# Fitting an antibody Fv to a helical site on a phosphotransferase

How can one binder accommodate exposed backbone, aromatic rings and charged side chains at once? This site on a Desulfovibrionaceae phosphotransferase presented all three, with a glycine-rich turn and several tyrosines among acidic and basic residues.

Target sequence: MATLDEKIAELNRKYAAALGGRVAEIEAHLKAYESGGTANDLEKLYKAAHAVAGSARTFGLPEVTLKAKELELAARDYSDTKILHEKLSALKDCISS

Starting Fv: VH: EVQLVQSGAEVKKPGSSVKVSCKASGGTSRRYFISWVRQAPGQGLEWMGVIYPFNGRINYAQKFQGRVTITADESTSTAYMELSSLRSEDTAVYYCARLDVRFSSGGGGDYWGQGTLVTVSS VL: NFMLTQPHSVSESPGKTVTISCTRSSGKMKLKSAQWYQQRPGSAPTTVIYDSSKRPSGVPDRFSGSIDSSSNSASLTISGLKTEDEADYYCQSIYYSHFLEVFGGGTKLTVL

The two are predicted to dock like this:
Amino acid sequence: MATLDEKIAELNRKYAAALGGRVAEIEAHLKAYESGGTANDLEKLYKAAHAVAGSARTFGLPEVTLKAKELELAARDYSDTKILHEKLSALKDCISS
Amino acid sequence: EVQLVQSGAEVKKPGSSVKVSCKASGGTSRRYFISWVRQAPGQGLEWMGVIYPFNGRINYAQKFQGRVTITADESTSTAYMELSSLRSEDTAVYYCARLDVRFSSGGGGDYWGQGTLVTVSS
Amino acid sequence: NFMLTQPHSVSESPGKTVTISCTRSSGKMKLKSAQWYQQRPGSAPTTVIYDSSKRPSGVPDRFSGSIDSSSNSASLTISGLKTEDEADYYCQSIYYSHFLEVFGGGTKLTVL
Repeated sequence: MATLDEKIAELNRKYAAALGGRVAEIEAHLKAYESGGTANDLEKLYKAAHAVAGSARTFGLPEVTLKAKELELAARDYSDTKILHEKLSALKDCISS
Repeated sequence: EVQLVQSGAEVKKPGSSVKVSCKASGGTSRRYFISWVRQAPGQGLEWMGVIYPFNGRINYAQKFQGRVTITADESTSTAYMELSSLRSEDTAVYYCARLDVRFSSGGGGDYWGQGTLVTVSS
Repeated sequence: NFMLTQPHSVSESPGKTVTISCTRSSGKMKLKSAQWYQQRPGSAPTTVIYDSSKRPSGVPDRFSGSIDSSSNSASLTISGLKTEDEADYYCQSIYYSHFLEVFGGGTKLTVL
């Protein structure tokens, strides 16, 4: 039977693997927003970033939490797409290093 | 409920500038877009530009780039559109329109001003 | 960037149904992307449809809107036509990422 530490380590690995996919989904929403330009496209980006910020906080990832929250707020505020890309890039750097 | 009241009609000479105001009353949201749209006699609606006063984001229609300036003063709930180097073909009714911004439900807050006739003649 | 094309005019008899099209020239006409404005002579435009299919308060339910992805168009449908519906109708889309608005050329509806 796996120890508590081994179960926690497995949960963290599963989250890290899923996190790359979630950030790829955020990137896809930003591309859709740039292409289609609808408020609905931006809302999907906002919600996906909000979800990453929430889960990253739960898993004790403060830098991911911060960068995801910054992207979430930029989307909520209808920031220029240059700013959205900057915040997304910072989030991607945070999870890929 | 939001009401938009625009400044009065103006008669201008070619080469001059005009500045039209658009004052909002009512409404509780600080998150709204203000668009400027004009309509020459007998013609359709022509978009000029938009401002998001909340963060100052602006864009202008390419046709008016360099001649139009859109500003907003949130303290007075007033937006402004200034058009310079006026020509006779700028004779039109100028409208402001407000969209209260929410995700998924942008159009329900669309409000239009009464229009401002600007006549450009020698 | 894209254009929105509307028929120049349409006409129909009172009590009948009319549909006004609004075709996007390039890129997909997405759900919730089109607005419709009614303008009676001498008056400012008013919103009759937003988010492609929703009515503001006070707009009769005989006004409806839809998207047809196969023709890449939005449509405004007015059933039970009344003489008071005689007006110019404009479609519009907002391209939020580019902070750009596009209006169709307008359609004059005549109720004969």

All structures and binding outcomes were computed, not measured. HC and LC mark the binder's heavy and light chains, and numbering is sequential along each chain.

Initially, HC F33, Y52, V101 and F103 surrounded target Y78, while LC Y95, Y96 and S97 lay along target residues 33–39. Each candidate was compared with the template, the best design up to that point.

## HC F103H + LC Y96H

The predicted outcome of HC F103H + LC Y96H was a large loss of binding. HC F103 had rested against target L42, E43, Y46, R76 and Y78, and LC Y96 had bridged target Y33 and Y78. No reliable pose emerged. Smaller, more polar histidines may have covered these surfaces poorly.

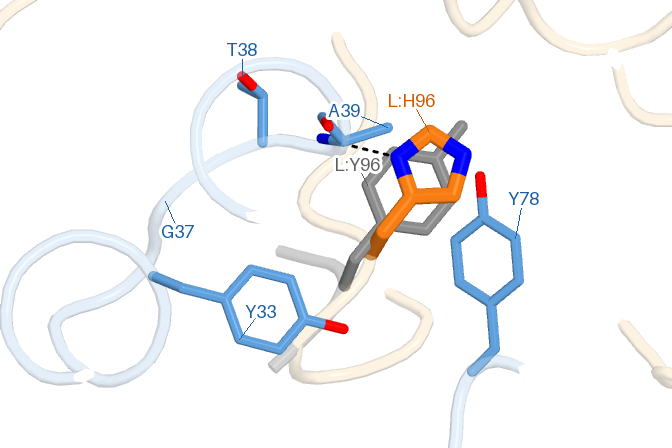
LC Y96H is shown near target Y33, G37 and Y78, with the old side chain gray, the new one orange and target residues blue. Each close-up shows one of several predicted models, with close polar atoms joined by dashes; the text goes by what most predictions agree on, which may be fewer bonds.

## HC R31K + HC N55R + LC Y96A

With HC R31K + HC N55R + LC Y96A, binding was expected to fall sharply. HC R31 had formed a salt bridge with target D77, whose backbone hydrogen-bonded to HC N55. The new complex was uncertain, so disruption there could not be separated from removal of the LC Y96 ring.

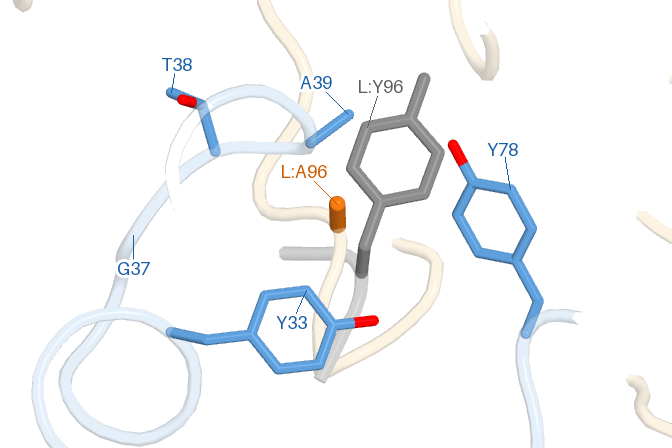
LC Y96A is shown with target Y33, G37, T38, A39 and Y78.

## LC K30V + LC Y95R

LC K30V + LC Y95R was modelled as affinity-reducing. Valine still touched target T38 but lacked lysine's salt bridge to target D41. Arginine preserved hydrogen bonds to the backbone of target E34 and S35, yet lost tyrosine's packing along target S35–G37. Either loss may have outweighed contacts gained elsewhere.

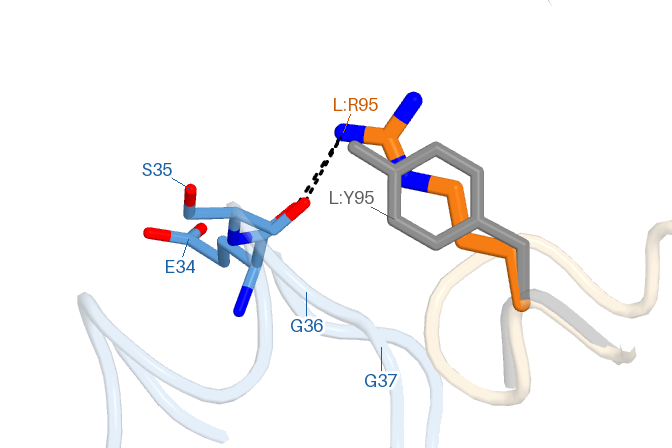
LC Y95R is shown beside target E34–G37.

## LC Y95N + LC S97A

Predicted binding for LC Y95N + LC S97A was better than the template's. Asparagine only grazed target G36 and G37. Alanine retained packing and its own backbone hydrogen bond with target Y33, while LC K30 gained a bond to the backbone of target A32. Smaller side chains perhaps let the loop settle more comfortably. Both edits were carried forward.

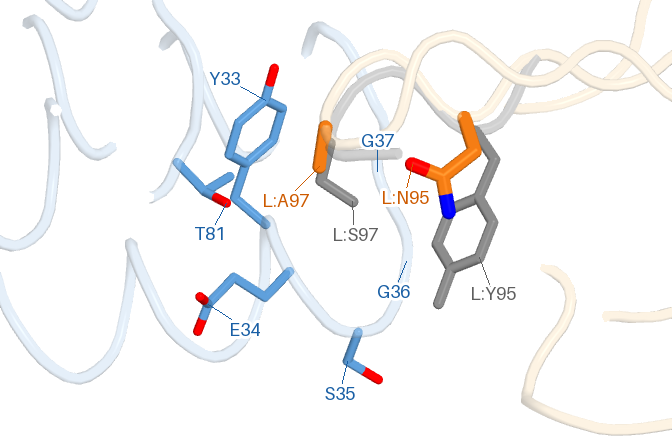
LC Y95N and LC S97A are shown with target Y33–G37 and T81.

## HC F33G + LC I94T + LC N95V

In silico, HC F33G + LC I94T + LC N95V greatly lowered affinity, and the binder could not be placed confidently. Both LC residues had only brushed the target, whereas HC F33 had packed against target Y78. Losing that ring was a plausible but unisolated cause.

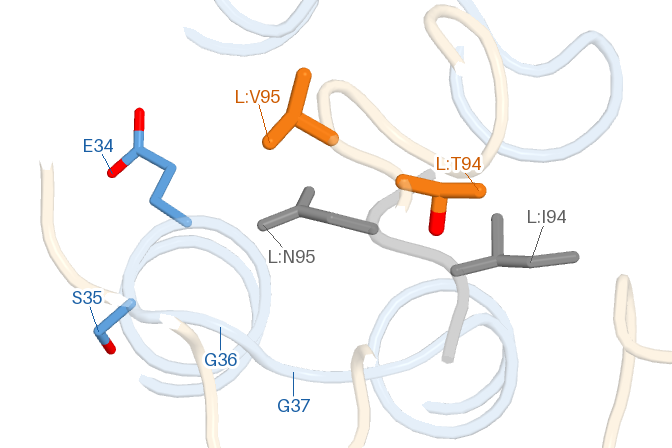
LC I94T and LC N95V are shown near target E34–G37.

## LC S33Y + LC Y96E + LC A97V

The affinity prediction for LC S33Y + LC Y96E + LC A97V was a steep decline, without a dependable pose. Glutamate put charge where LC Y96 had covered target Y33 and Y78. The other edits added bulk near target T38 and Y33, possibly crowding them.

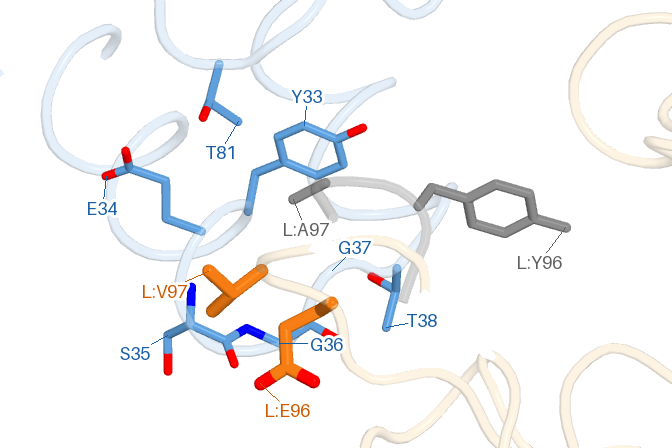
LC Y96E and LC A97V are overlaid on the earlier pose near target Y33–T38.

## HC R31Y + HC F33T

The computed result of HC R31Y + HC F33T was much weaker binding. The edits removed a cation paired with target D77 and a ring lying against target Y78. Either could have mattered, but the new contacts remained uncertain.

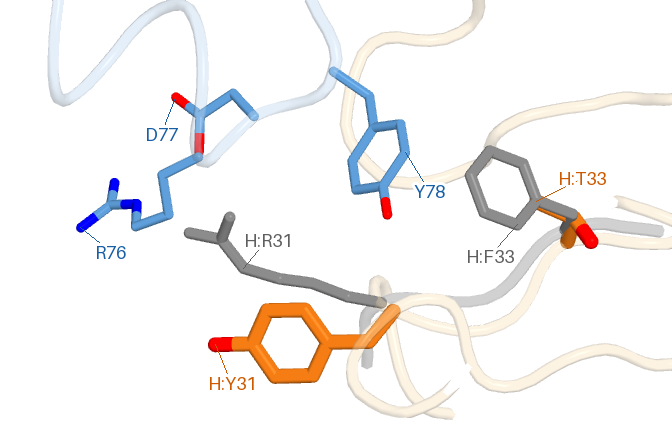
HC R31Y and HC F33T are overlaid on the earlier pose beside target R76, D77 and Y78.

## HC Y52F + HC S104K + LC Y96N

Binding was expected to drop markedly with HC Y52F + HC S104K + LC Y96N. HC F52 still met target Y78, but HC K104 lost serine's hydrogen bonds to target E43. LC N96 held target Y33 while giving up target G37, T38, A39 and Y78, suggesting that asparagine could not span the tyrosine's site.

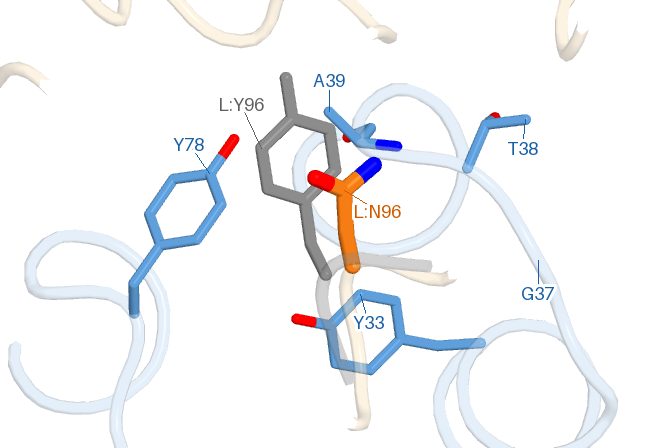
LC Y96N is shown with target Y33, G37, T38, A39 and Y78.

## HC Y52L + HC F54L + LC H98R

HC Y52L + HC F54L + LC H98R was predicted to enhance affinity. HC L52 touched target Y78 more lightly than tyrosine had, HC L54 maintained packing against target D77, and LC R98 lost histidine's faint contact with target E34. The HC R31 salt bridge also disappeared. These contacts did not explain the gain. All three edits entered the template.

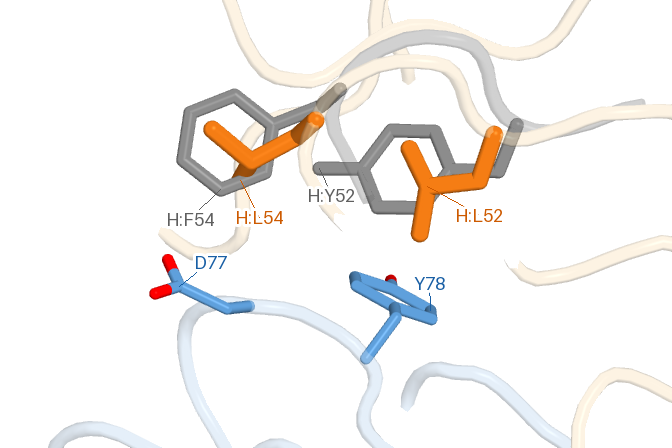
HC Y52L and HC F54L are shown beside target D77 and Y78.

## HC N55H + LC N95Y

Modelled binding for HC N55H + LC N95Y was far worse than the template's. Histidine lay against target D77 without asparagine's hydrogen bond to its backbone. The restored tyrosine bonded to the backbone of target E34 and met target G36. The missing HC bond or the renewed LC bulk may have been responsible.

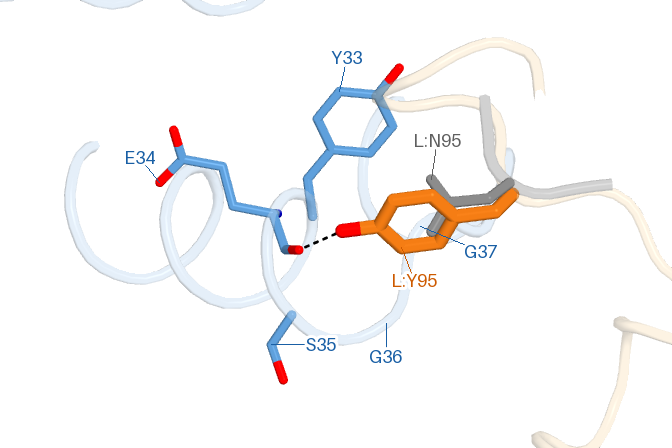
LC N95Y is shown along target Y33–G37.

## HC L52W + LC K30Y

In silico, HC L52W + LC K30Y lowered affinity substantially and left the pose unresolved. Tryptophan may have been too large where leucine had skimmed target D77 and Y78, and tyrosine could not reproduce lysine's salt bridge to target D41.

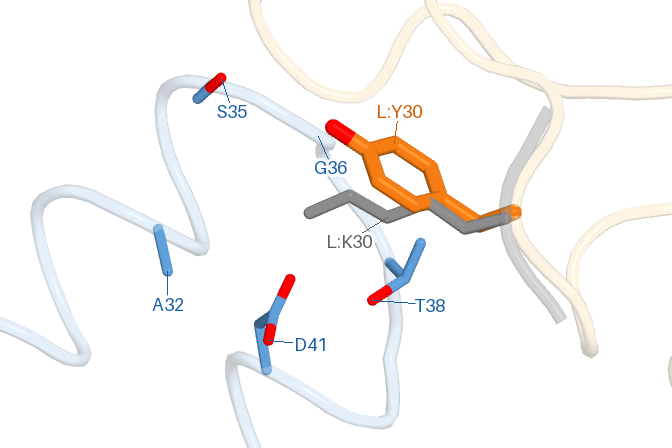
LC K30Y is overlaid on the earlier pose near target G36, T38 and D41.

## HC R31D + HC F103R

The forecast for HC R31D + HC F103R was a large decline in affinity. No trustworthy pose was obtained, but chemistry suggested two problems. Aspartate could repel target D77, which HC R31 had contacted, and arginine brought charge to the ring's site against target L42, Y46 and Y78.

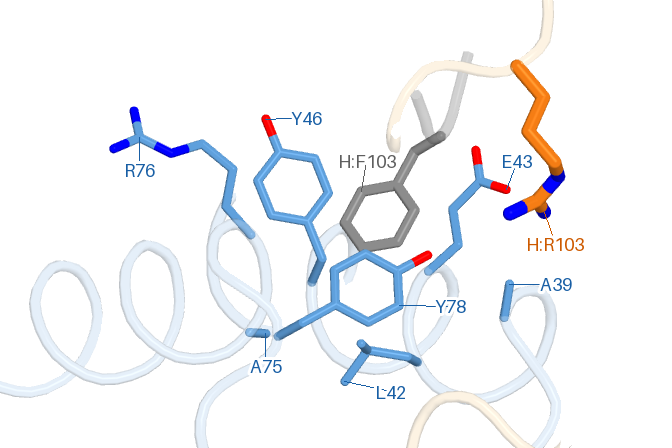
HC F103R is overlaid on the earlier pose among target L42, E43, Y46, R76 and Y78.

## HC F103L + LC N95E

The predicted outcome of HC F103L + LC N95E was a loss of binding. Leucine reached target E43, Y46 and Y78 but no longer L42, A75 or R76. Glutamate packed against target G36, which asparagine had only grazed. Hydrophobicity alone seemed insufficient at HC 103, although the added LC charge may also have contributed.

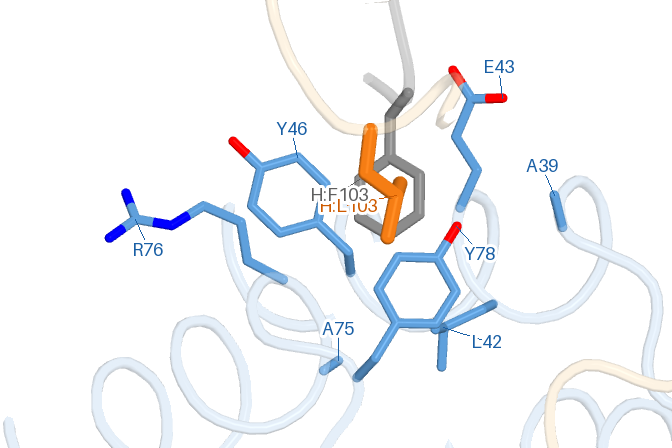
HC F103L is shown among target L42, E43, Y46, A75, R76 and Y78.

## LC I94F + LC Y96P

With LC I94F + LC Y96P, binding was expected to decrease. LC 94 remained marginal to target G37. Proline preserved much of tyrosine's packing but lost the backbone hydrogen bonds to target Y33 and G37, plausibly because it lacks an amide hydrogen and constrains the loop.

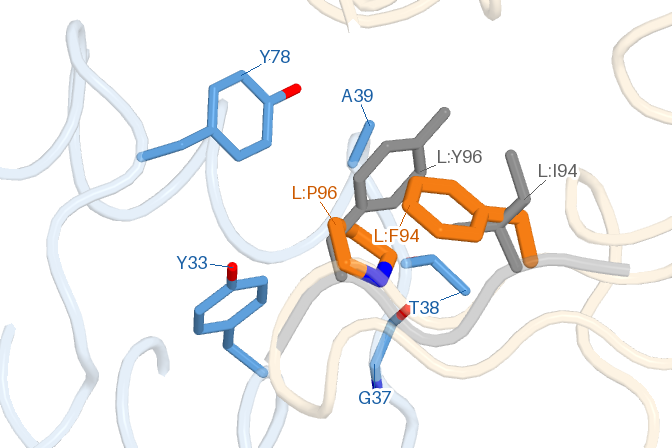
LC I94F and LC Y96P are shown near target Y33, G37, T38 and Y78.

## HC R57Q + HC F103R

HC R57Q + HC F103R was modelled as strongly affinity-reducing, with no credible pose. HC R57 had hydrogen-bonded to the backbone of target Y78 and paired with target D80. Neutral glutamine could not preserve that salt bridge, and arginine again seemed a poor substitute for the HC F103 ring.

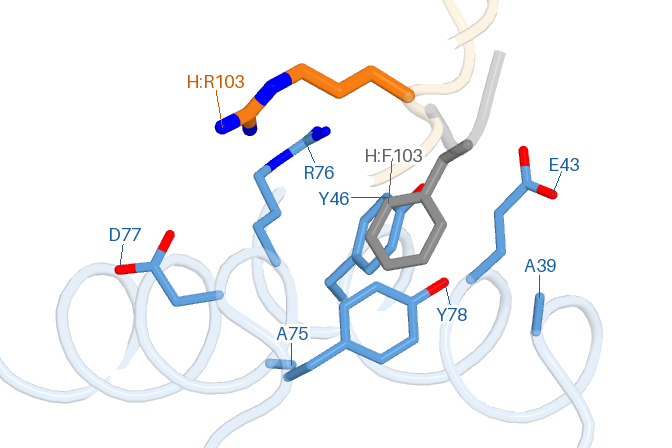
HC F103R is shown with target E43, Y46 and A75–Y78.

## LC K32P + LC F99L

Computed binding for LC K32P + LC F99L was better than the template's. Neither original residue had made a persistent target contact. Proline now lay against target G36 and T38, while leucine remained unengaged. HC R31 regained its salt bridge to target D77, and LC K30 lost its own to target D41. Proline's compact ring may have suited the exposed turn, though its effect was not isolated. Both edits were kept.

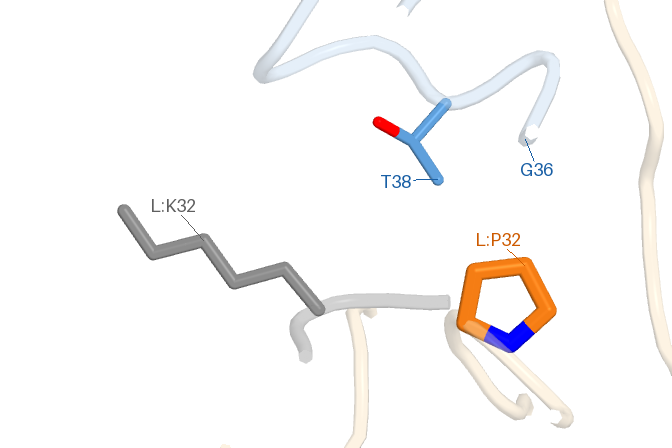
LC K32P is shown beside target G36 and T38, with the old binder overlaid on the new pose.

## The resulting design

The best design combined HC Y52L + HC F54L with LC K32P + LC Y95N + LC S97A + LC H98R + LC F99L. It was predicted to bind far better than the starting Fv, through a confidently modelled interface.

Final Fv: VH: EVQLVQSGAEVKKPGSSVKVSCKASGGTSRRYFISWVRQAPGQGLEWMGVILPLNGRINYAQKFQGRVTITADESTSTAYMELSSLRSEDTAVYYCARLDVRFSSGGGGDYWGQGTLVTVSS VL: NFMLTQPHSVSESPGKTVTISCTRSSGKMKLPSAQWYQQRPGSAPTTVIYDSSKRPSGVPDRFSGSIDSSSNSASLTISGLKTEDEADYYCQSINYARLLEVFGGGTKLTVL

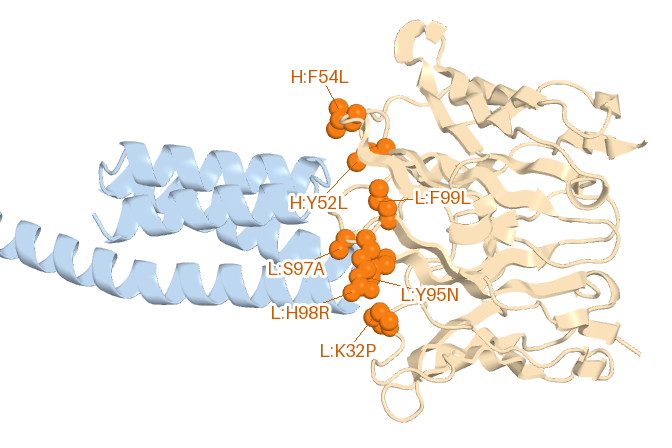
The whole final complex is shown with the target pale blue, the binder pale orange and side chains that differ from the start as orange spheres.

## What this target wanted from a binder

Because edits always came in groups, preferences at single positions remained inferences. The predictions favored two aromatic anchors: HC F103 against target L42, Y46 and Y78, and LC Y96 spanning target Y33 and Y78 with its backbone hydrogen bonds intact. They also favored the HC F33 ring on target Y78, with cationic HC R31 and R57 and hydrogen-bonding HC N55 along target D77–D80.

Around this core, the preferred side chains were modest in size: leucines at HC 52 and 54, proline at LC 32, asparagine at LC 95 and alanine at LC 97. The predictions argued against shrinking or charging either anchor, removing the HC F33 ring, putting tryptophan at HC 52, or placing an acid at HC 31.